# Mutating a minibinder against a J domain-containing protein

The starting design is a helical minibinder of 65 residues that lies against a J domain-containing protein from the PVC group, with both ends reaching along the target's surface.

Target sequence: MSEITIDEYCFKVTVHPWIDGRCVLWFRNQCQHKQFEALGRFTHFDKRAVLFFIARYATSPELRHEIELRRFERQLDRLNDKFFDDIERHSRADKTAAFRSLFNLDTEIDPQALARRRRILARKFHPDAGGDHRAMSLINEAYEHLSQTLTPV

Starting design: SEKWTARSIIQYFYEELKKAGYKGEALKLLEEARRARTSEAVLSVLRKAWQAMAKELGLNASPEQ

Structure prediction before any mutation:
């Protein structure tokens, strides 16, 4: 299956050399000058099903936002114990850059998307869920700071 | 690489549904999208078409992360 470009969205599929039917779907937004990133795996390659997903992903902002939010949540499951300390230390040098990295922001994001990411962070790190008060305080400070500096979309 | 547009996607799936003998709502929505005058209107109708196709034809596969 060749590369497919729909507007600024580029897709490619790589097939596993030894596991029949398994493939990885790759995505890149040309306007953001990013490298191809894995969107995920299909355990059984079906060209029509893959093309249907590509078409939906390229034409549905809601689907793209949903998938991006799920990826963000999974990345949070892998954070090490020093993550919030590192963010706090970096914020003393460059507050906006440090807080953007807390929310894993690569590009401009609208206030609603920022609020969704804050809710996920709060759910995982709120003191009621066994989180650290310092982590939650930093999340709230970062959210307030970024909300004042982000341009509405 | 192949260059696809919203209209070429519409045409592709329209032809696939016709080839399969399908006569349901997704086909009607793809026909409506062909007549839409703006890119925003095309995308709005197309999203409804995707929902109908997913529901009626079982096309719901998504990549696992």
């Amino acid at each position: 299956m060749s590369e497919i470009t729909i507007d600024e969205y580029c897709f490619k599929v790589t097939v596993h050399p030894w596991i029949d039917g398994r493939c990885v779907l790759w995505f890149r937004n040309q306007c953001q000058h990013k490298q191809f990133e894995a969107l995920g795996r299909f355990t059984h390659f079906d060209k029509r099903a893959v093309l249907f997903f590509i078409a939906r992903y390229a034409t549905s902002p809601e689907l793209r936002h949903e998938i991006e939010l799920r990826r963000f949540e999974r990345q949070l499951d892998r954070l090490n114990d020093k993550f919030f300390d590192d963010i706090e230390r970096h914020s003393r040098a460059d507050k906006t850059a440090a807080f953007r990295s807390l929310f894993n922001l690569d590009t401009e994001i609208d206030p609603q998307a920022l609020a969704r990411r804050r809710r996920i962070l709060a759910r995982k790190f709120h003191p009621d869920a066994g989180g650290d008060h310092r982590a939650m305080s930093l999340i709230n400070e970062a959210y307030e700071h970024l909300s004042q500096t982000l341009t509405p979309v | 690489s192949e260059k696809w547009t919203a209209r070429s996607i519409i045409q592709y799936f329209y032809e696939e549904l016709k080839k399969a003998g399908y006569k349901g709502e997704a086909l009607k929505l793809l026909e409506e999208a062909r007549r839409a005058r703006t890119s925003e209107a095309v995308l709005s109708v197309l999203r409804k078409a995707w929902q109908a196709m997913a529901k009626e034809l079982g096309l719901n596969a998504s990549p696992e992360q």

Binder I9, Y12, F13, L43, W50, M53 and L59 cover a patch formed by target I6 and the helix carrying L51, F52, A55 and T59. Binder E16 and R47 form salt bridges with target R48 and E62, respectively. The binder's N-terminus pairs with the target's backbone at E3 and T5, while its C-terminal tail crosses target F53 and hydrogen-bonds to R41.

All structures and binding effects here are computed predictions, not experimental results. Each variant mutates the working design, the best binder so far.

## 1. K3N, W4L, A61I

Binder W4 rests on target I4 and pairs with the backbone of T5. Binder K3 grazes target T5, and A61 lightly touches target F42, A49, F53 and R56. The mutations are predicted to be strongly deleterious, and no reliable pose emerges. Losing the large ring or crowding the alanine's site could be responsible.

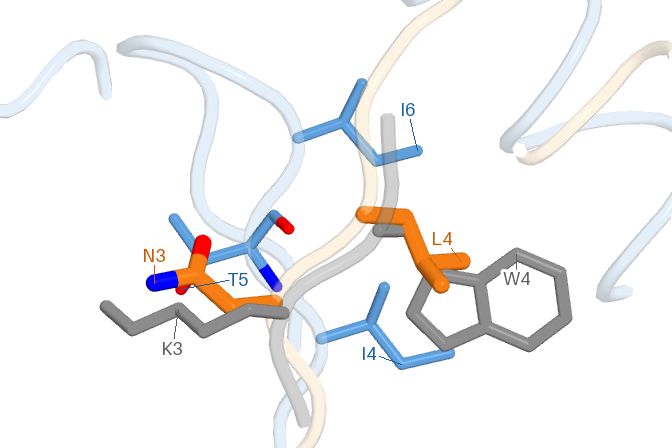
W4L and K3N near target I4, T5 and I6, with old side chains gray, new ones orange and target residues blue. Throughout, dashed lines are the polar contacts of just the one model drawn; only those that persist from model to model count as bonds in the text.

## 2. K3Q, E16I, A61G

Binder E16 holds the salt bridge to target R48, whereas K3 and A61 make only glancing contacts. The modelled interface deteriorates. Binder I16 still lies against target R48 but cannot pair with its charge, a plausible cost, although G61 may also loosen the tail.

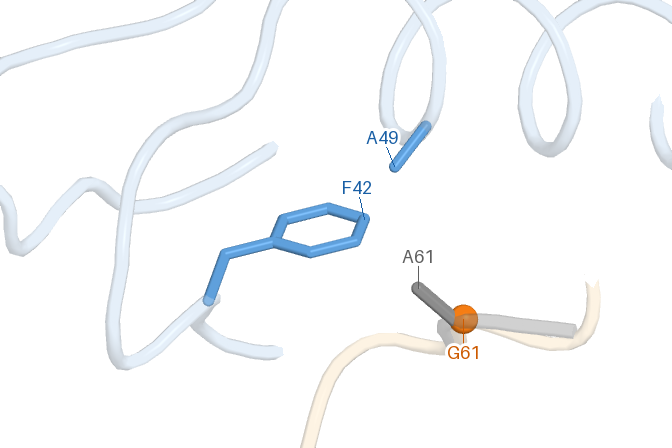
A61G beside target F42 and A49.

## 3. E2Q, K3P, N60T

Binder E2 pairs with the backbone of target E3, while K3 and N60 brush target T5 and R56, respectively. By the model, this variant is far less likely to bind. It cannot be placed with confidence, perhaps because proline distorts the segment that pairs with the target's strand.

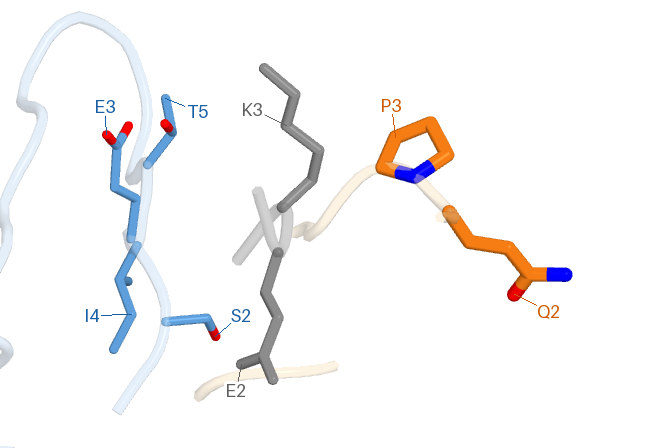
E2Q and K3P, laid onto the earlier design's pose, beside target S2, E3, I4 and T5.

## 4. I9V, R34K, Q65I

Binder I9 contacts target I6 and A55, R34 has no steady partner, and Q65 lies against target R71 and R74. The combination is predicted to be beneficial and becomes the working design.

Binder V9 keeps the same partners, and I65 settles against target I67, R70 and R71. Binder W4 adds a backbone hydrogen bond to target D7, and F13 reaches target A55. The terminal isoleucine may suit target I67 and the arginines' nonpolar stems, but its contribution is not isolated.

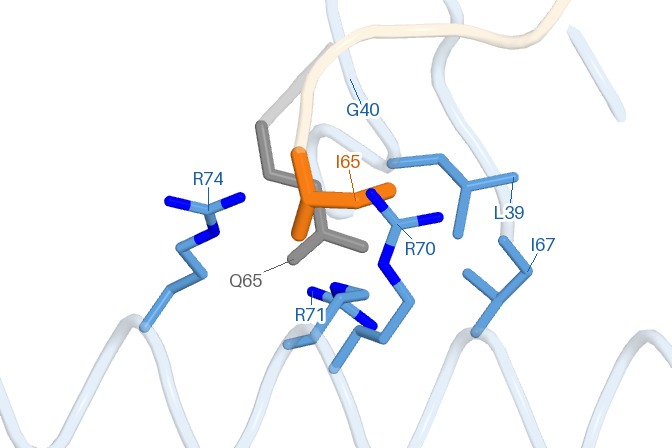
Q65I among target L39, G40, I67, R70, R71 and R74.

## 5. R47K, L59V, A61S

Binder R47 pairs with target E62, L59 covers target F52, and A61 skims the surface around target A49. The predicted effect is neutral, so the working design stays. Binder K47 loses the salt bridge, V59 retains target F52, and S61 contacts target A49 and makes a backbone hydrogen bond with target R56. Gains and losses may cancel.

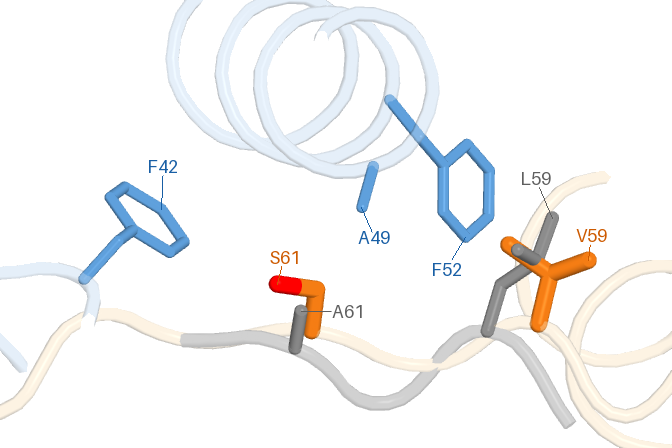
A61S and L59V with target F42, A49 and F52.

## 6. V9F, P63Q

Binder V9 sits against target I6 and A55, and P63 against target G40, F42 and F53. A much weaker binder is expected, with no dependable pose. Phenylalanine may be too bulky for its site, and glutamine may suit the aromatic patch less than compact proline does.

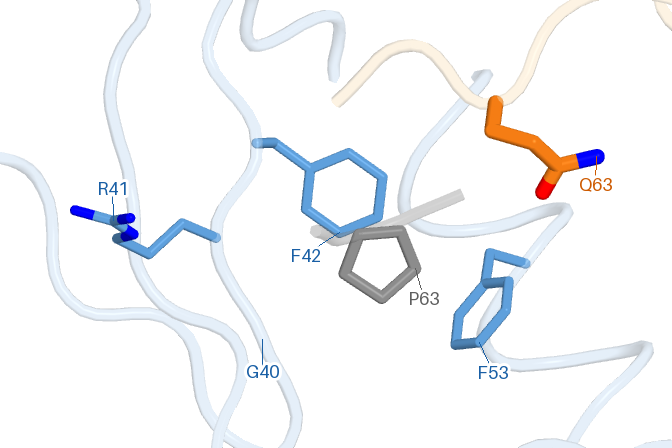
P63Q, laid onto the earlier design's pose, near target G40, R41, F42 and F53.

## 7. A6V, L59I, P63A

Binder A6 grazes target I6, D7 and T59, L59 contacts target F52, and P63 occupies the aromatic patch. Predicted binding is about unchanged, and nothing is kept. Binder V6 meets target T59, I59 retains target F52, and A63 retains target F42 and F53. Lost packing against target G40, A55 and R70, by binder positions 63, 9 and 65 respectively, may offset any gain.

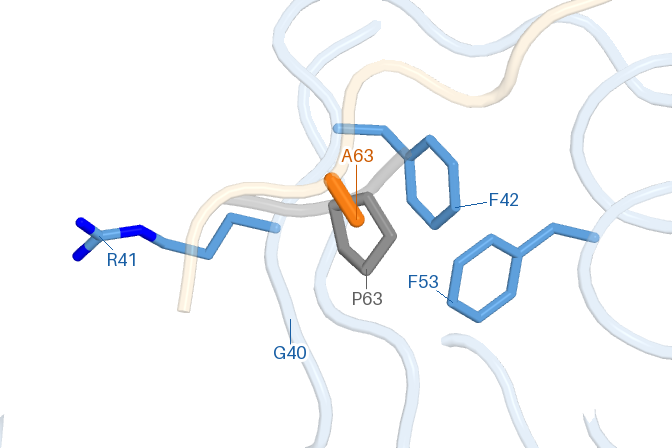
P63A against target G40, R41, F42 and F53.

## 8. E2S, A54W, I65T

Binder E2 pairs with the backbone of target E3 and T5, A54 just reaches target F52, and I65 contacts target I67, R70 and R71. The modelled interface deteriorates sharply, leaving the pose uncertain. Tryptophan could crowd target F52, while threonine offers the tail's site less nonpolar surface.

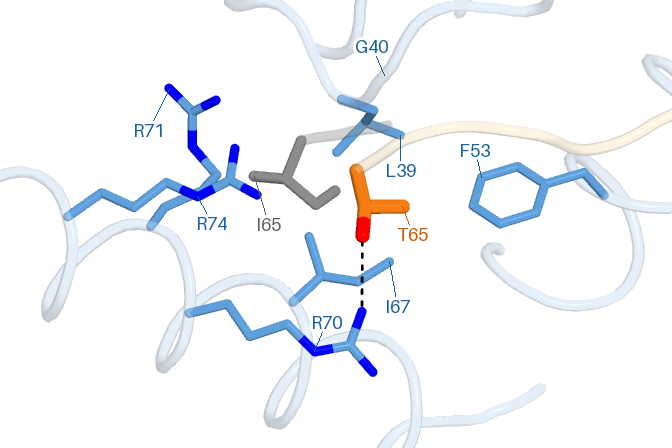
I65T near target F53, I67, R70, R71 and R74.

## 9. R47K, S62E, P63A

Binder R47 bridges to target E62, S62 leans on target F53, and P63 covers target G40, F42 and F53. The model finds this variant about as likely to bind, and it is not adopted. Binder K47 and A63 preserve their positions' contacts, and A54 gains target F52. Binder E62 only brushes target R41 and F42, so its charge probably adds little here.

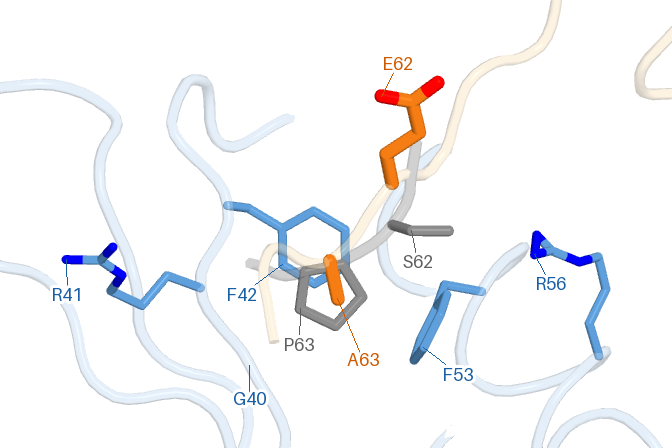
P63A and S62E with target G40, R41, F42, F53 and R56.

## 10. Y12V, M53W

Binder Y12 covers target L51, and M53 covers target F52. Replacing both is predicted to be highly deleterious. No convincing complex forms; valine may leave a gap over the target helix, or tryptophan may overfill the space beside it.

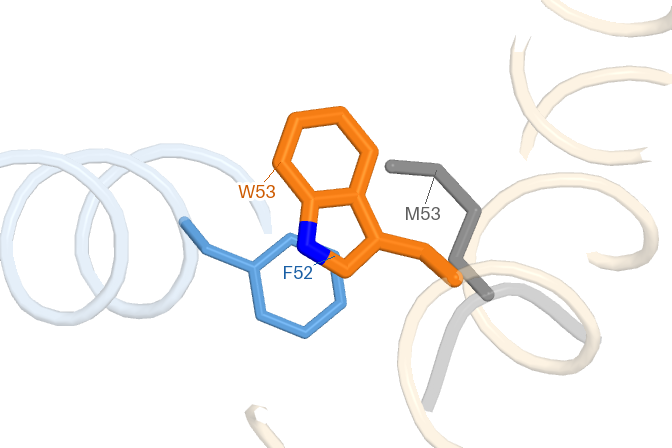
M53W next to target F52.

## 11. K3G, V9I, E64G

Binder K3 grazes target T5, V9 contacts target I6 and A55, and E64 pairs with the backbone of target R41. Binding becomes far less likely by the model, which finds no trustworthy pose. The starting design accommodates I9, so suspicion falls on the glycines, which could make both ends too flexible.

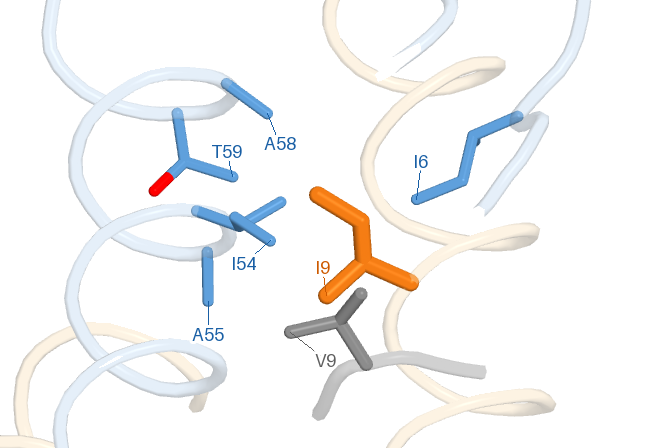
V9I among target I6, I54, A55, A58 and T59.

## 12. E2I, K3D

Binder E2 bonds to the backbone of target E3 and T5, and K3 lightly touches the latter. This variant is expected to be a far weaker binder, and its placement is unresolved. The earlier contacts do not explain this, although aspartate might be repelled by the target's acidic N-terminal region.

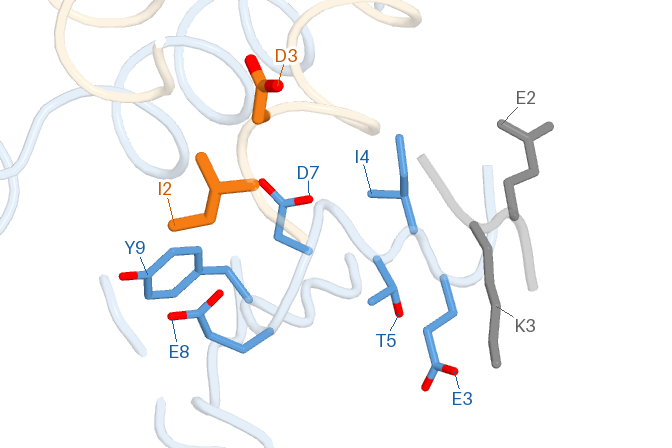
E2I and K3D, laid onto the earlier design's pose, near target E3, I4, T5, D7, E8 and Y9.

## 13. K34R, S62E, P63A

Binder K34 has no lasting target contact, S62 touches target F53, and P63 covers the aromatic patch. The prediction is deleterious. Binder E62 gains a salt bridge to target R56, A63 keeps the patch and A61 gains target A49, but F13 loses target A55. Binder R34 still has no steady partner, so the contacts do not clearly explain the difference from variant 9.

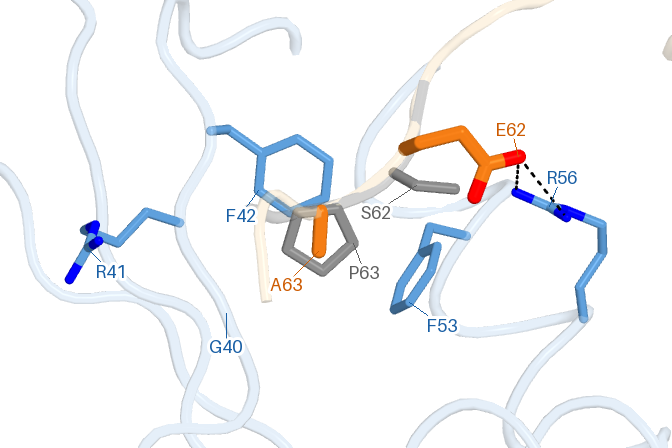
P63A and S62E beside target G40, R41, F42, F53 and R56.

## 14. W4P, P63K

Binder W4 lies on target I4 and I6 and pairs with the backbone of T5 and D7. Binder P63 sits on target G40, F42 and F53. The modelled interface deteriorates severely, and no pose is reliable. Proline lacks the amide hydrogen used in strand pairing, and lysine brings charge to an aromatic patch; either could matter.

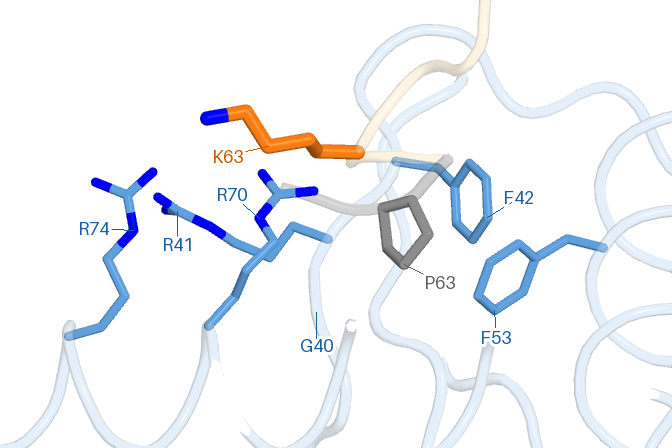
P63K, laid onto the earlier design's pose, near target G40, R41, F42, F53, R70 and R74.

## 15. A6V, S62E

Binder A6 skims target I6, D7 and T59, while S62 rests on target F53. The variant is expected to be a stronger binder, and both mutations are carried forward.

Binder V6 now presses against target T59. Binder E62 retains target F53 and forms salt bridges with target R56 and R70, a plausible benefit of placing an acid between arginines. Both mutations appear earlier without a gain, always alongside P63A and another change, which suggests that binder P63 helps position the tail.

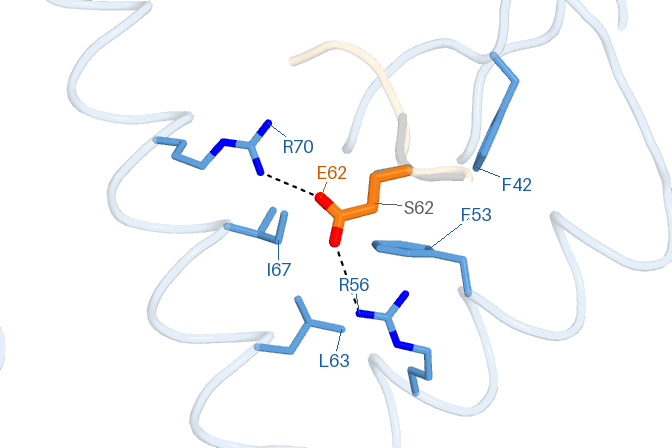
S62E among target F42, F53, R56, L63, I67 and R70.

## 16. L59V, N60S

Binder L59 contacts target F52, while N60 has no steady partner. The pair is predicted to be neutral and is not retained. Binder V59 keeps target F52, S60 remains free, and A61 gains target A49. A smaller nonpolar side chain seems sufficient at position 59.

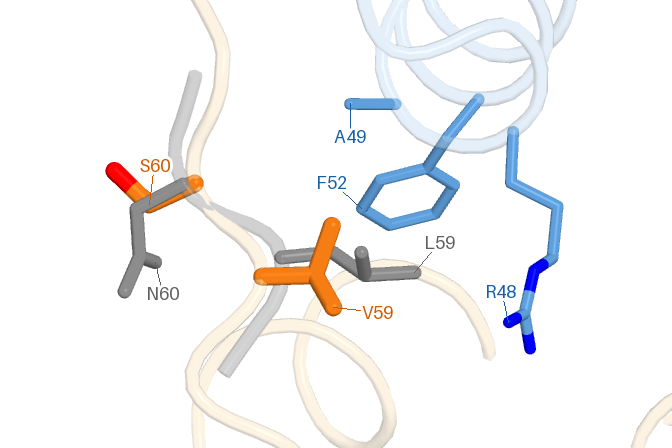
L59V and N60S near target R48, A49 and F52.

## 17. R47K, E62Y

Binder R47 pairs with target E62, and the binder's own E62 contacts target F53, R56 and R70. The modelled interface holds about level, leaving the working design in place. Binder K47 keeps its bridge, while Y62 hydrogen-bonds to target E66 and lies against target I67 and R70. Binder A61 gains target F42 and A49. These contacts may compensate for the glutamate's lost salt bridges.

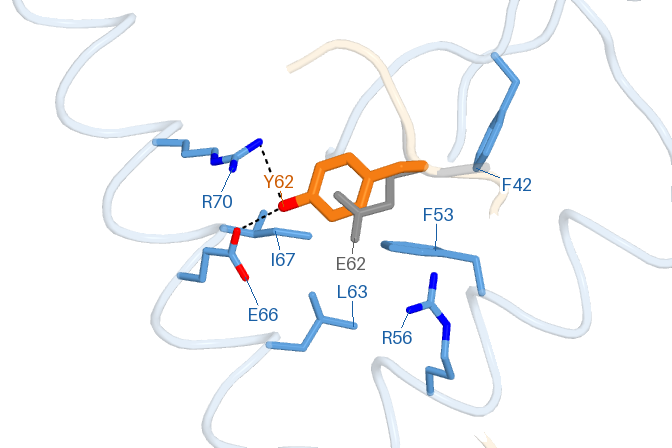
E62Y with target F53, R56, E66, I67 and R70.

## 18. L59V, E62Y

Binder L59 covers target F52, and binder E62 bridges target R56 and R70 beside F53. Expected binding again changes little, and neither mutation is kept. Binder V59 contacts target A49 and F52, while Y62 lies on target I67 and R70 and hydrogen-bonds to target E66 and R70. Tyrosine appears to be a comparable alternative to glutamate.

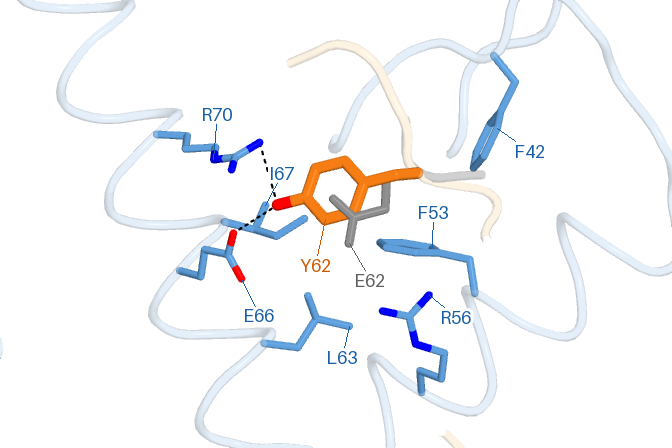
E62Y near target R56, L63, E66, I67 and R70.

## 19. L27E, R47K, N60S

Binder L27 and N60 have no steady target contacts, and R47 bridges to target E62. The modelled interface improves, making this the working design.

Binder K47 trades the bridge for packing against target T59, S60 grazes target F52, and E27 stays off the interface. The N-terminus shifts: binder W4 leaves target I6 and gains target K47, L51 and a backbone bond to E3, while binder S1 loses target E3 and E2 loses target T5. R47K and N60S otherwise occur in neutral variants, so L27E or the combination may matter, though the contacts do not show how.

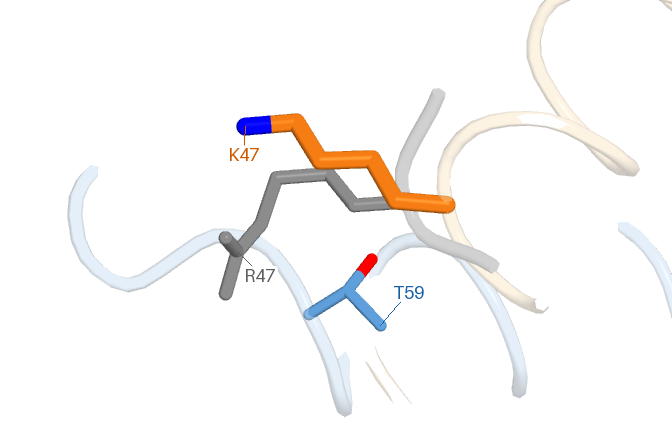
R47K beside target T59, with the old binder laid onto the new pose.

## The final design

Variant 19 is the best overall and is far more likely to bind than the starting design, by the model, with a confidently predicted interface. It carries A6V, I9V, L27E, R34K, R47K, N60S, S62E and Q65I.

Final sequence: SEKWTVRSVIQYFYEELKKAGYKGEAEKLLEEAKRARTSEAVLSVLKKAWQAMAKELGLSAEPEI

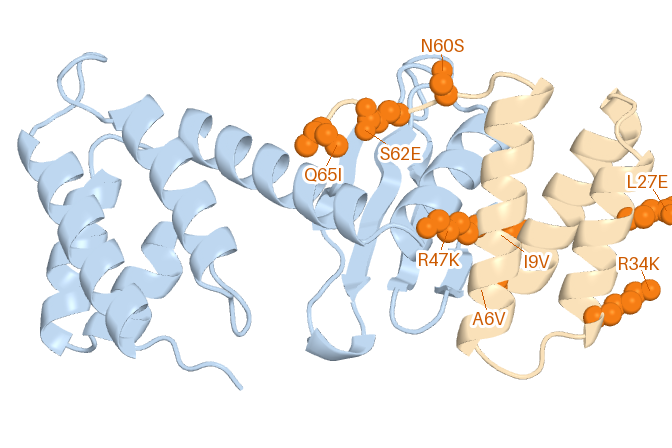
The final complex, with the target pale blue, the binder pale orange and side chains that differ from the start as orange spheres.

## What this target wants

The predictions favor a fitted nonpolar cover over target L51, F52, A55 and T59. Binder Y12, F13 and W50 supply aromatic rings, supported by L43, L46, M53 and A54, with V6 against target I6. Leucine, valine and isoleucine all appear acceptable at binder position 59. Acidic side chains at binder positions 16 and 62 complement target R48 and R70, although tyrosine also serves at 62. The salt bridge from binder position 47 seems dispensable.

At the ends, the favored designs keep binder E2, W4 and E64 paired with the target's strands. They place compact P63 on target F42 and F53, and nonpolar I65 beside target I67.

Because the mutations come in groups, the warnings are inferences. The predictions disfavor large aromatics at binder positions 9, 53 and 54, long polar side chains at 63, and removal of the charge at 16. They also argue against replacing binder residues 2 to 4 or introducing glycine into the tail.